A nanobody against a YgjP-like metallopeptidase domain

The target is a YgjP-like metallopeptidase domain-containing protein from the Parcubacteria group. Its sequence is: MNMKRRKRFCNSYKELAINFADNRIKYFNSFYNFKINRIAIKNTSTRWGSCSSKKNLNFNYKIIFLKPKLADYLIVHELCHLGELNHSKRFWALVKQTIPDYGIINKELRRIPVKNV

The binder is a 118-residue nanobody, which starts as: EVQLVESGGGLVQPGGSLTLSCAASGFAVSTAVMAWYRQAPGKKRELVAGISYGGIPFYMDSVKGRFTISRDNAKNSVYLQMNSLRAEDTAVYYCAALRDDGKLRMYWGQGTLVTVSS

The site is mostly helical. It combines the target's hydrophobic and aromatic Tyr13, Leu16, Phe20, Tyr61, Ile64 and Phe65 with polar neighbours such as Ser12, Glu15, Asn19, Asn23 and Lys26. Numbering is sequential along each chain, with no antibody scheme. All structures and outcomes here are computed predictions, not experimental measurements.

What affinity change is expected from p.Val33Trp, where the binder's CDR1 valine rests against target Ile64 and Phe65? A decrease is predicted, so the start remains the running best. Tryptophan reaches target Phe20 and hydrogen-bonds to the Ile64 backbone, but leaves Phe65. Binder Tyr53 trades its backbone bond to target Ile64 for other bonds, suggesting that the large ring displaces CDR2.

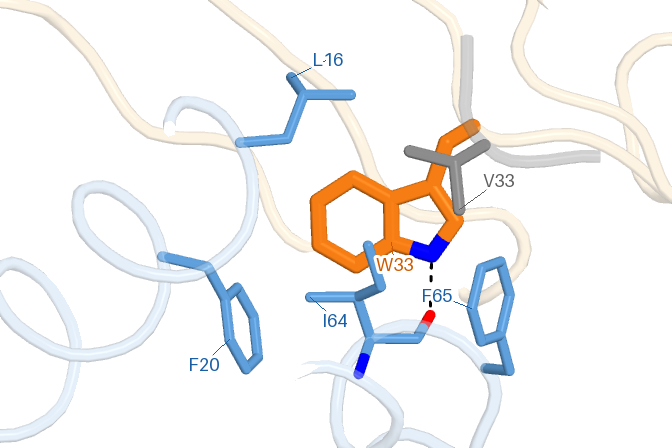
The p.Val33Trp edit, with the old side chain gray, the new one orange, and target Leu16, Phe20, Ile64 and Phe65 blue. Dashes in these pictures mark polar contacts in a single prediction; the discussion ignores those that don't recur across predictions.

Binder Phe58, in CDR2, lies across target Leu16, Asn19, Phe20 and Asn23. Would you agree that p.Phe58Met makes a better binder? No, it is predicted to bind far worse. The variant cannot be placed reliably on the target, and a flexible chain may be a poor substitute for the flat ring.

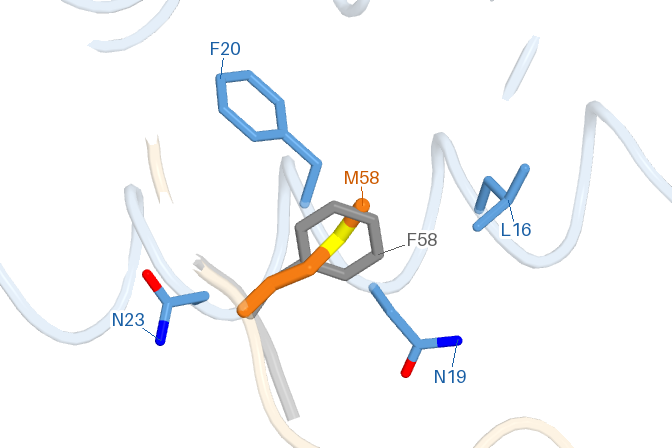
The p.Phe58Met edit beside target Leu16, Asn19, Phe20 and Asn23.

How is binding affected by p.Leu104Asn, which replaces a CDR3 leucine touching target Tyr13, Tyr61 and Phe65? Predicted binding hardly changes, and leucine stays. Asparagine meets target Phe9 instead, while binder Tyr37 gains a hydrogen bond to target Glu15 and binder Asp100 reaches target Phe65. These gains may offset the lost packing.

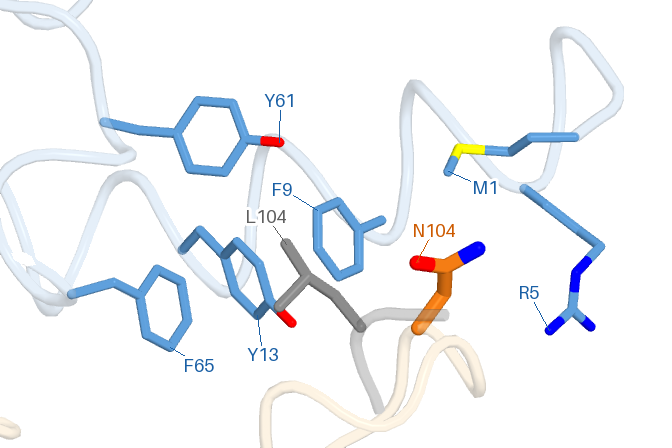
The p.Leu104Asn edit with target Phe9, Tyr13, Tyr61 and Phe65.

Could you tell me whether p.Val33Phe, at the valine beside target Ile64 and Phe65, improves affinity? No, computed affinity drops. The ring touches target Leu16, Phe20 and Ile64 but not Phe65, and binder Tyr59 loses its backbone hydrogen bond to target Asn23. Extra bulk again seems to disturb CDR2.

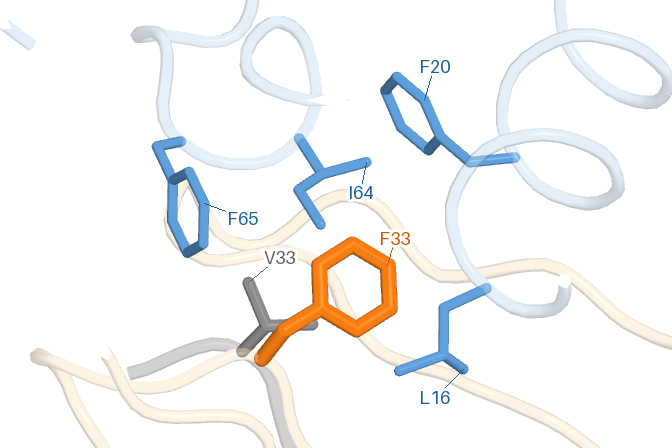
The p.Val33Phe edit among target Leu16, Phe20, Ile64 and Phe65.

Is the binder improved by p.Phe58Tyr, which adds a hydroxyl to the ring covering target Leu16, Asn19, Phe20 and Asn23? It appears not, as predicted binding worsens greatly. No dependable bound structure emerges. The hydroxyl may lack either room or a hydrogen-bond partner.

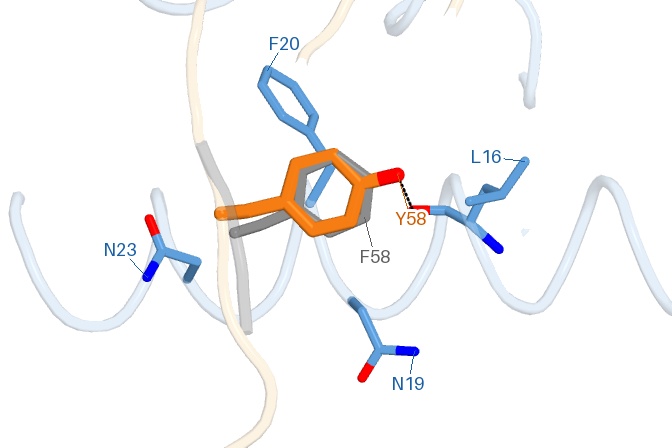
The p.Phe58Tyr edit beside target Leu16, Asn19, Phe20 and Asn23.

Would you keep or drop p.Val33Leu, a modest enlargement of the side chain touching target Ile64 and Phe65? Drop it, because modelled binding suffers. Leucine contacts target Leu16 and Ile64 but, like both aromatic replacements, gives up Phe65. The compact shape of valine probably matters more than added hydrophobic surface.

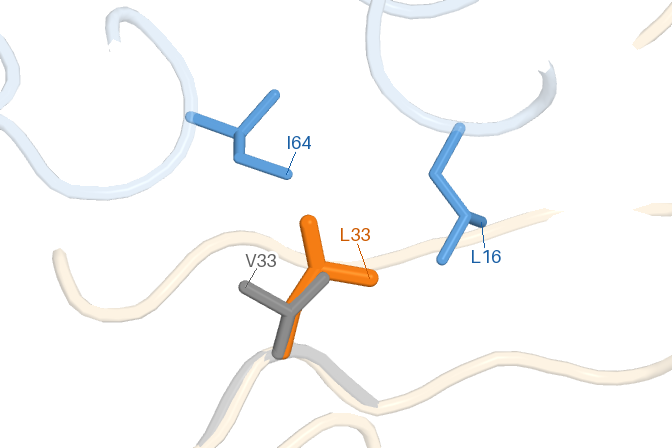
The p.Val33Leu edit near target Leu16 and Ile64, with the old binder laid onto the new pose.

Binder Ile56, in CDR2, touches target Phe20, Arg24 and Pro68. What is the expected affinity change for p.Ile56Thr? An increase is predicted, and this variant becomes the running best. Threonine retains target Phe20 and Arg24 and releases Pro68. A smaller, partly polar side chain may be more comfortable beside the charged arginine, although no new hydrogen bond appears.

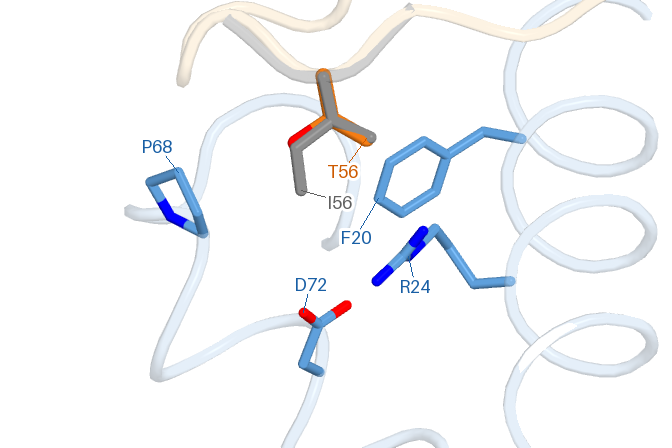
The p.Ile56Thr edit with target Phe20, Arg24, Pro68 and Asp72.

Is it fair to say that p.Leu104Phe, replacing the leucine against target Tyr13, Tyr61 and Phe65, beats the running best? No, it is predicted to bind worse. Phenylalanine leaves that aromatic patch for target Met1, and binder Ser52 loses contact with target Ile64. Asparagine leaves the same patch without penalty, so the cost may come from accommodating the larger ring.

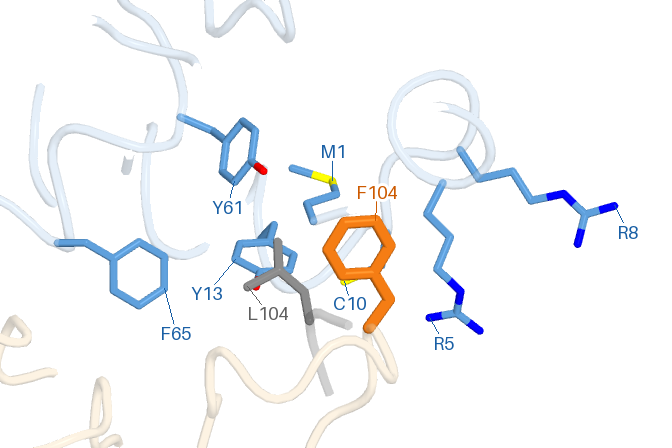
The p.Leu104Phe edit with target Met1, Tyr13, Tyr61 and Phe65.

Binder Asp100, in CDR3, has no consistent contact with the target. How does p.Asp100Tyr affect binding? Scarcely at all in the prediction, so the edit is set aside. Tyrosine finds no lasting partner either, which probably explains why neither the ring nor the lost charge matters.

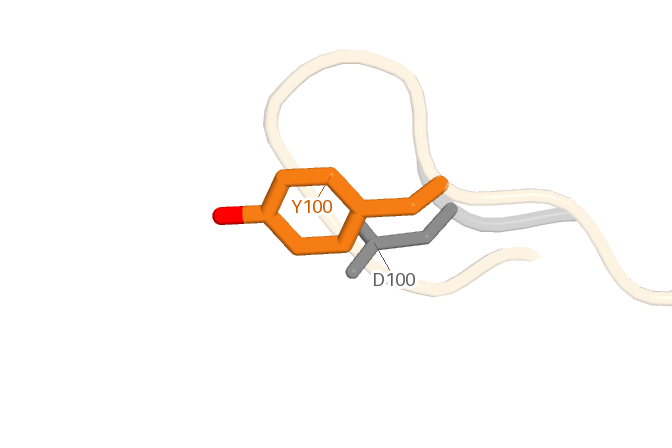
The p.Asp100Tyr edit, with no target residue near enough to draw.

With binder Thr56 in place, Phe58 still covers target Leu16, Asn19, Phe20 and Asn23. May I ask whether p.Phe58Tyr improves affinity in this setting? No, predicted affinity falls steeply, again without a trustworthy placement. The repeat suggests that the difficulty lies with the hydroxyl itself.

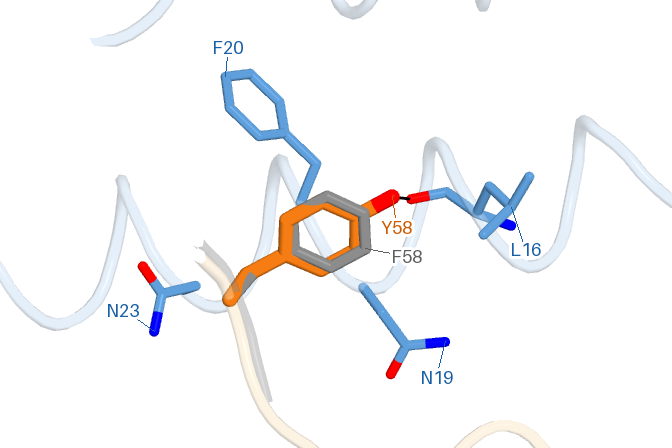
The p.Phe58Tyr edit in the Thr56 binder, beside target Leu16, Asn19, Phe20 and Asn23.

Is the binder improved by p.Met106Asn, at a CDR3 methionine that leans on target Leu16? It appears not, since computed binding is far worse. The bound arrangement is too uncertain to read contacts from, but a short polar amide is plausibly a poor cover for leucine.

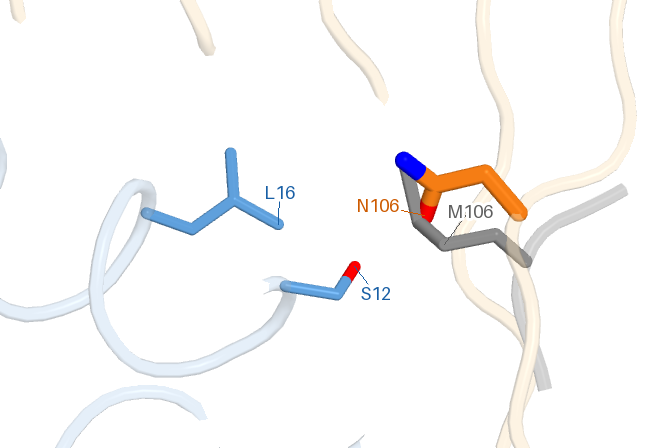
The p.Met106Asn edit near target Ser12 and Leu16.

Binder Ser52, in CDR2, sits against target Phe20 and Ile64. Would you keep p.Ser52Thr or drop it? Keep it, because predicted binding improves, and it joins Thr56 in the running best. Threonine touches the same residues, and its added methyl may fill the hydrophobic space more snugly. The gain comes even though binder Met106 loses contact with target Leu16.

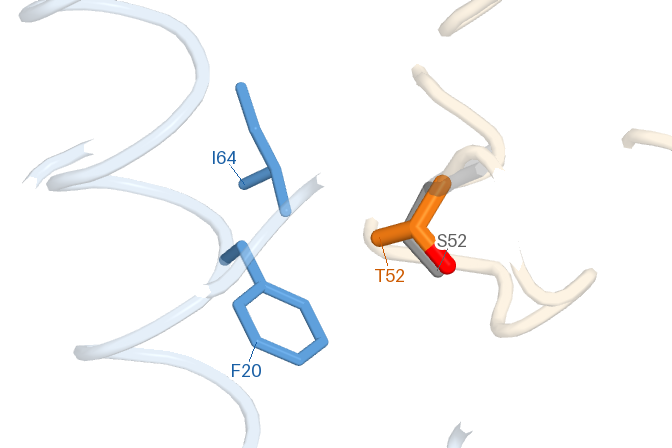
The p.Ser52Thr edit beside target Phe20 and Ile64.

What should happen to affinity with p.Thr52Leu, which further enlarges the residue against target Phe20 and Ile64? A large decrease is predicted, so threonine stays. Leucine keeps those partners, but binder Val33 loses target Ile64 and Phe65, and binder Tyr53 loses its backbone bond to Ile64. The longer side chain seems to wedge its neighbours away from the target.

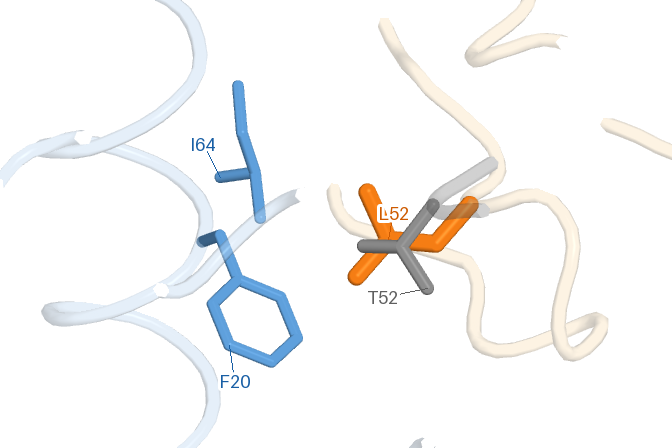
The p.Thr52Leu edit beside target Phe20 and Ile64.

Binder Tyr59, in CDR2, hydrogen-bonds through its backbone to target Asn23. Do you agree that p.Tyr59Leu outdoes the running best? No, predicted binding is about equal, and tyrosine is retained. Leucine only grazes Asn23, which suggests that neither the ring nor that bond is essential.

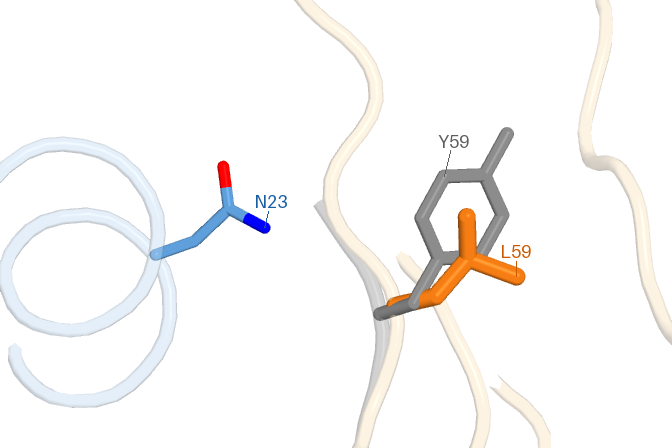
The p.Tyr59Leu edit near target Asn23.

Binder Tyr53, in CDR2, touches target Phe65 and makes a backbone-to-backbone hydrogen bond with target Ile64. How is binding affected by p.Tyr53Val? Positively, the prediction says, and the edit is carried forward with both threonines. Valine preserves these interactions, while binder Leu98 and Leu104 lose target Phe65 and binder Arg45 nears the likewise positive target Arg8. The contacts do not explain the gain.

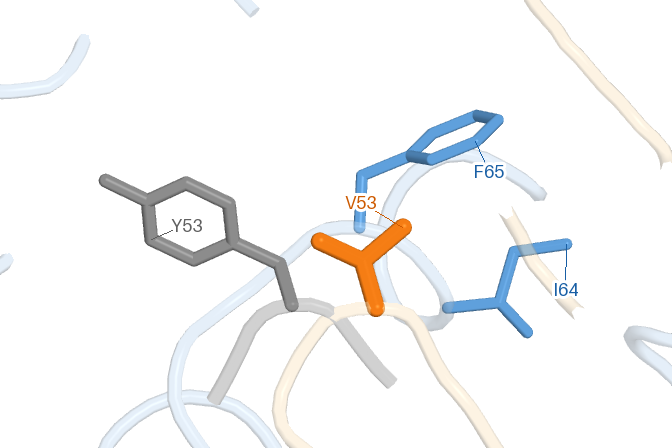
The p.Tyr53Val edit beside target Ile64 and Phe65.

Could you say whether p.Leu98Lys, at a CDR3 leucine nestled against target Tyr13 and Leu16, improves affinity? No, modelled affinity drops sharply. Lysine touches target Tyr13 and Phe65, the binder shifts on the site, and binder Tyr37 loses its hydrogen bond to target Glu15. The cost of putting a charge in a hydrophobic patch is a likely cause.

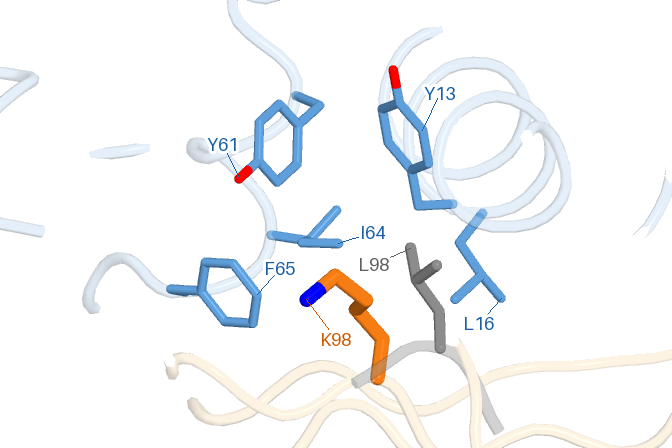
The p.Leu98Lys edit among target Tyr13, Leu16, Tyr61, Ile64 and Phe65.

In the running best, binder Met106 contacts target Ser12 and Leu16. Would you keep or drop p.Met106Glu? Drop it, as binding is expected to suffer. Glutamate hydrogen-bonds to Ser12 but leaves Leu16, and a new backbone bond from binder Arg99 to target Tyr13 does not make up the difference. Taken with the asparagine variant, this suggests that the position prefers a nonpolar side chain.

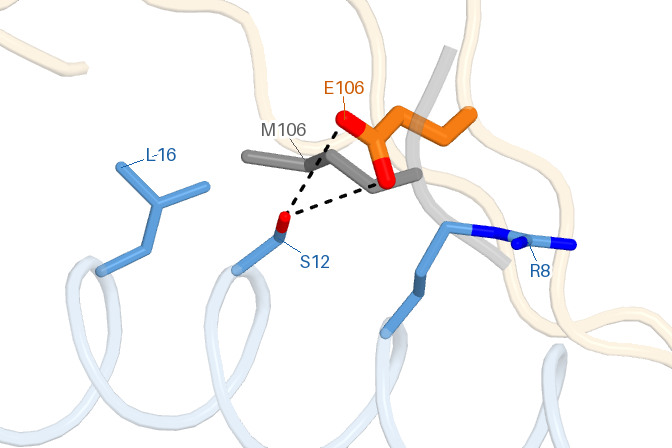
The p.Met106Glu edit near target Arg8, Ser12 and Leu16.

The best design overall is p.Ser52Thr/p.Tyr53Val/p.Ile56Thr, which is predicted to bind far better than the start. Its sequence is: EVQLVESGGGLVQPGGSLTLSCAASGFAVSTAVMAWYRQAPGKKRELVAGITVGGTPFYMDSVKGRFTISRDNAKNSVYLQMNSLRAEDTAVYYCAALRDDGKLRMYWGQGTLVTVSS

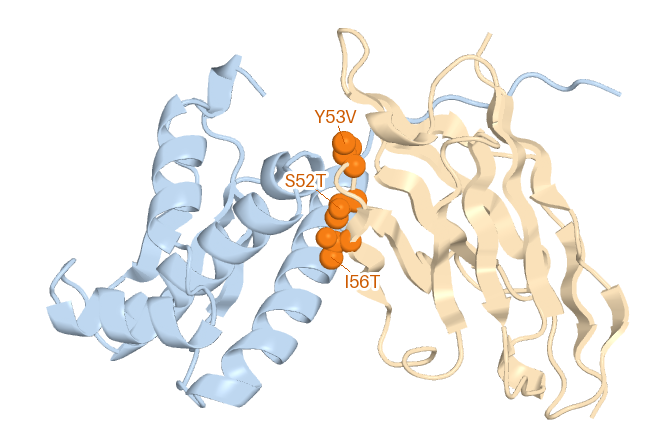
The whole final complex, with the target pale blue, the binder pale orange, and the side chains that differ from the start as orange spheres.

What does this target want from a binder? The predictions favor closely fitted, mostly nonpolar cover for target Tyr13, Leu16, Phe20, Ile64 and Phe65. On the binder, that means phenylalanine at 58, compact valine at 33, and hydrophobic Leu98 and Met106. In CDR2 they favor small, beta-branched residues: threonine at 52 and 56 against target Phe20, and valine at 53 with its backbone bonded to target Ile64.

The framework adds contacts that these variants do not test directly. Binder Leu47 and Met60 lie against target Asn19, binder Tyr37 hydrogen-bonds to target Glu15, and binder Asp61 forms a salt bridge with target Lys26.

What is best avoided? The predictions disfavor larger side chains at binder position 33, leucine at 52, methionine or tyrosine at 58, lysine at 98, phenylalanine at 104, and asparagine or glutamate at 106. Leucine at 59, tyrosine at 100 and asparagine at 104 are tolerated but bring no predicted gain.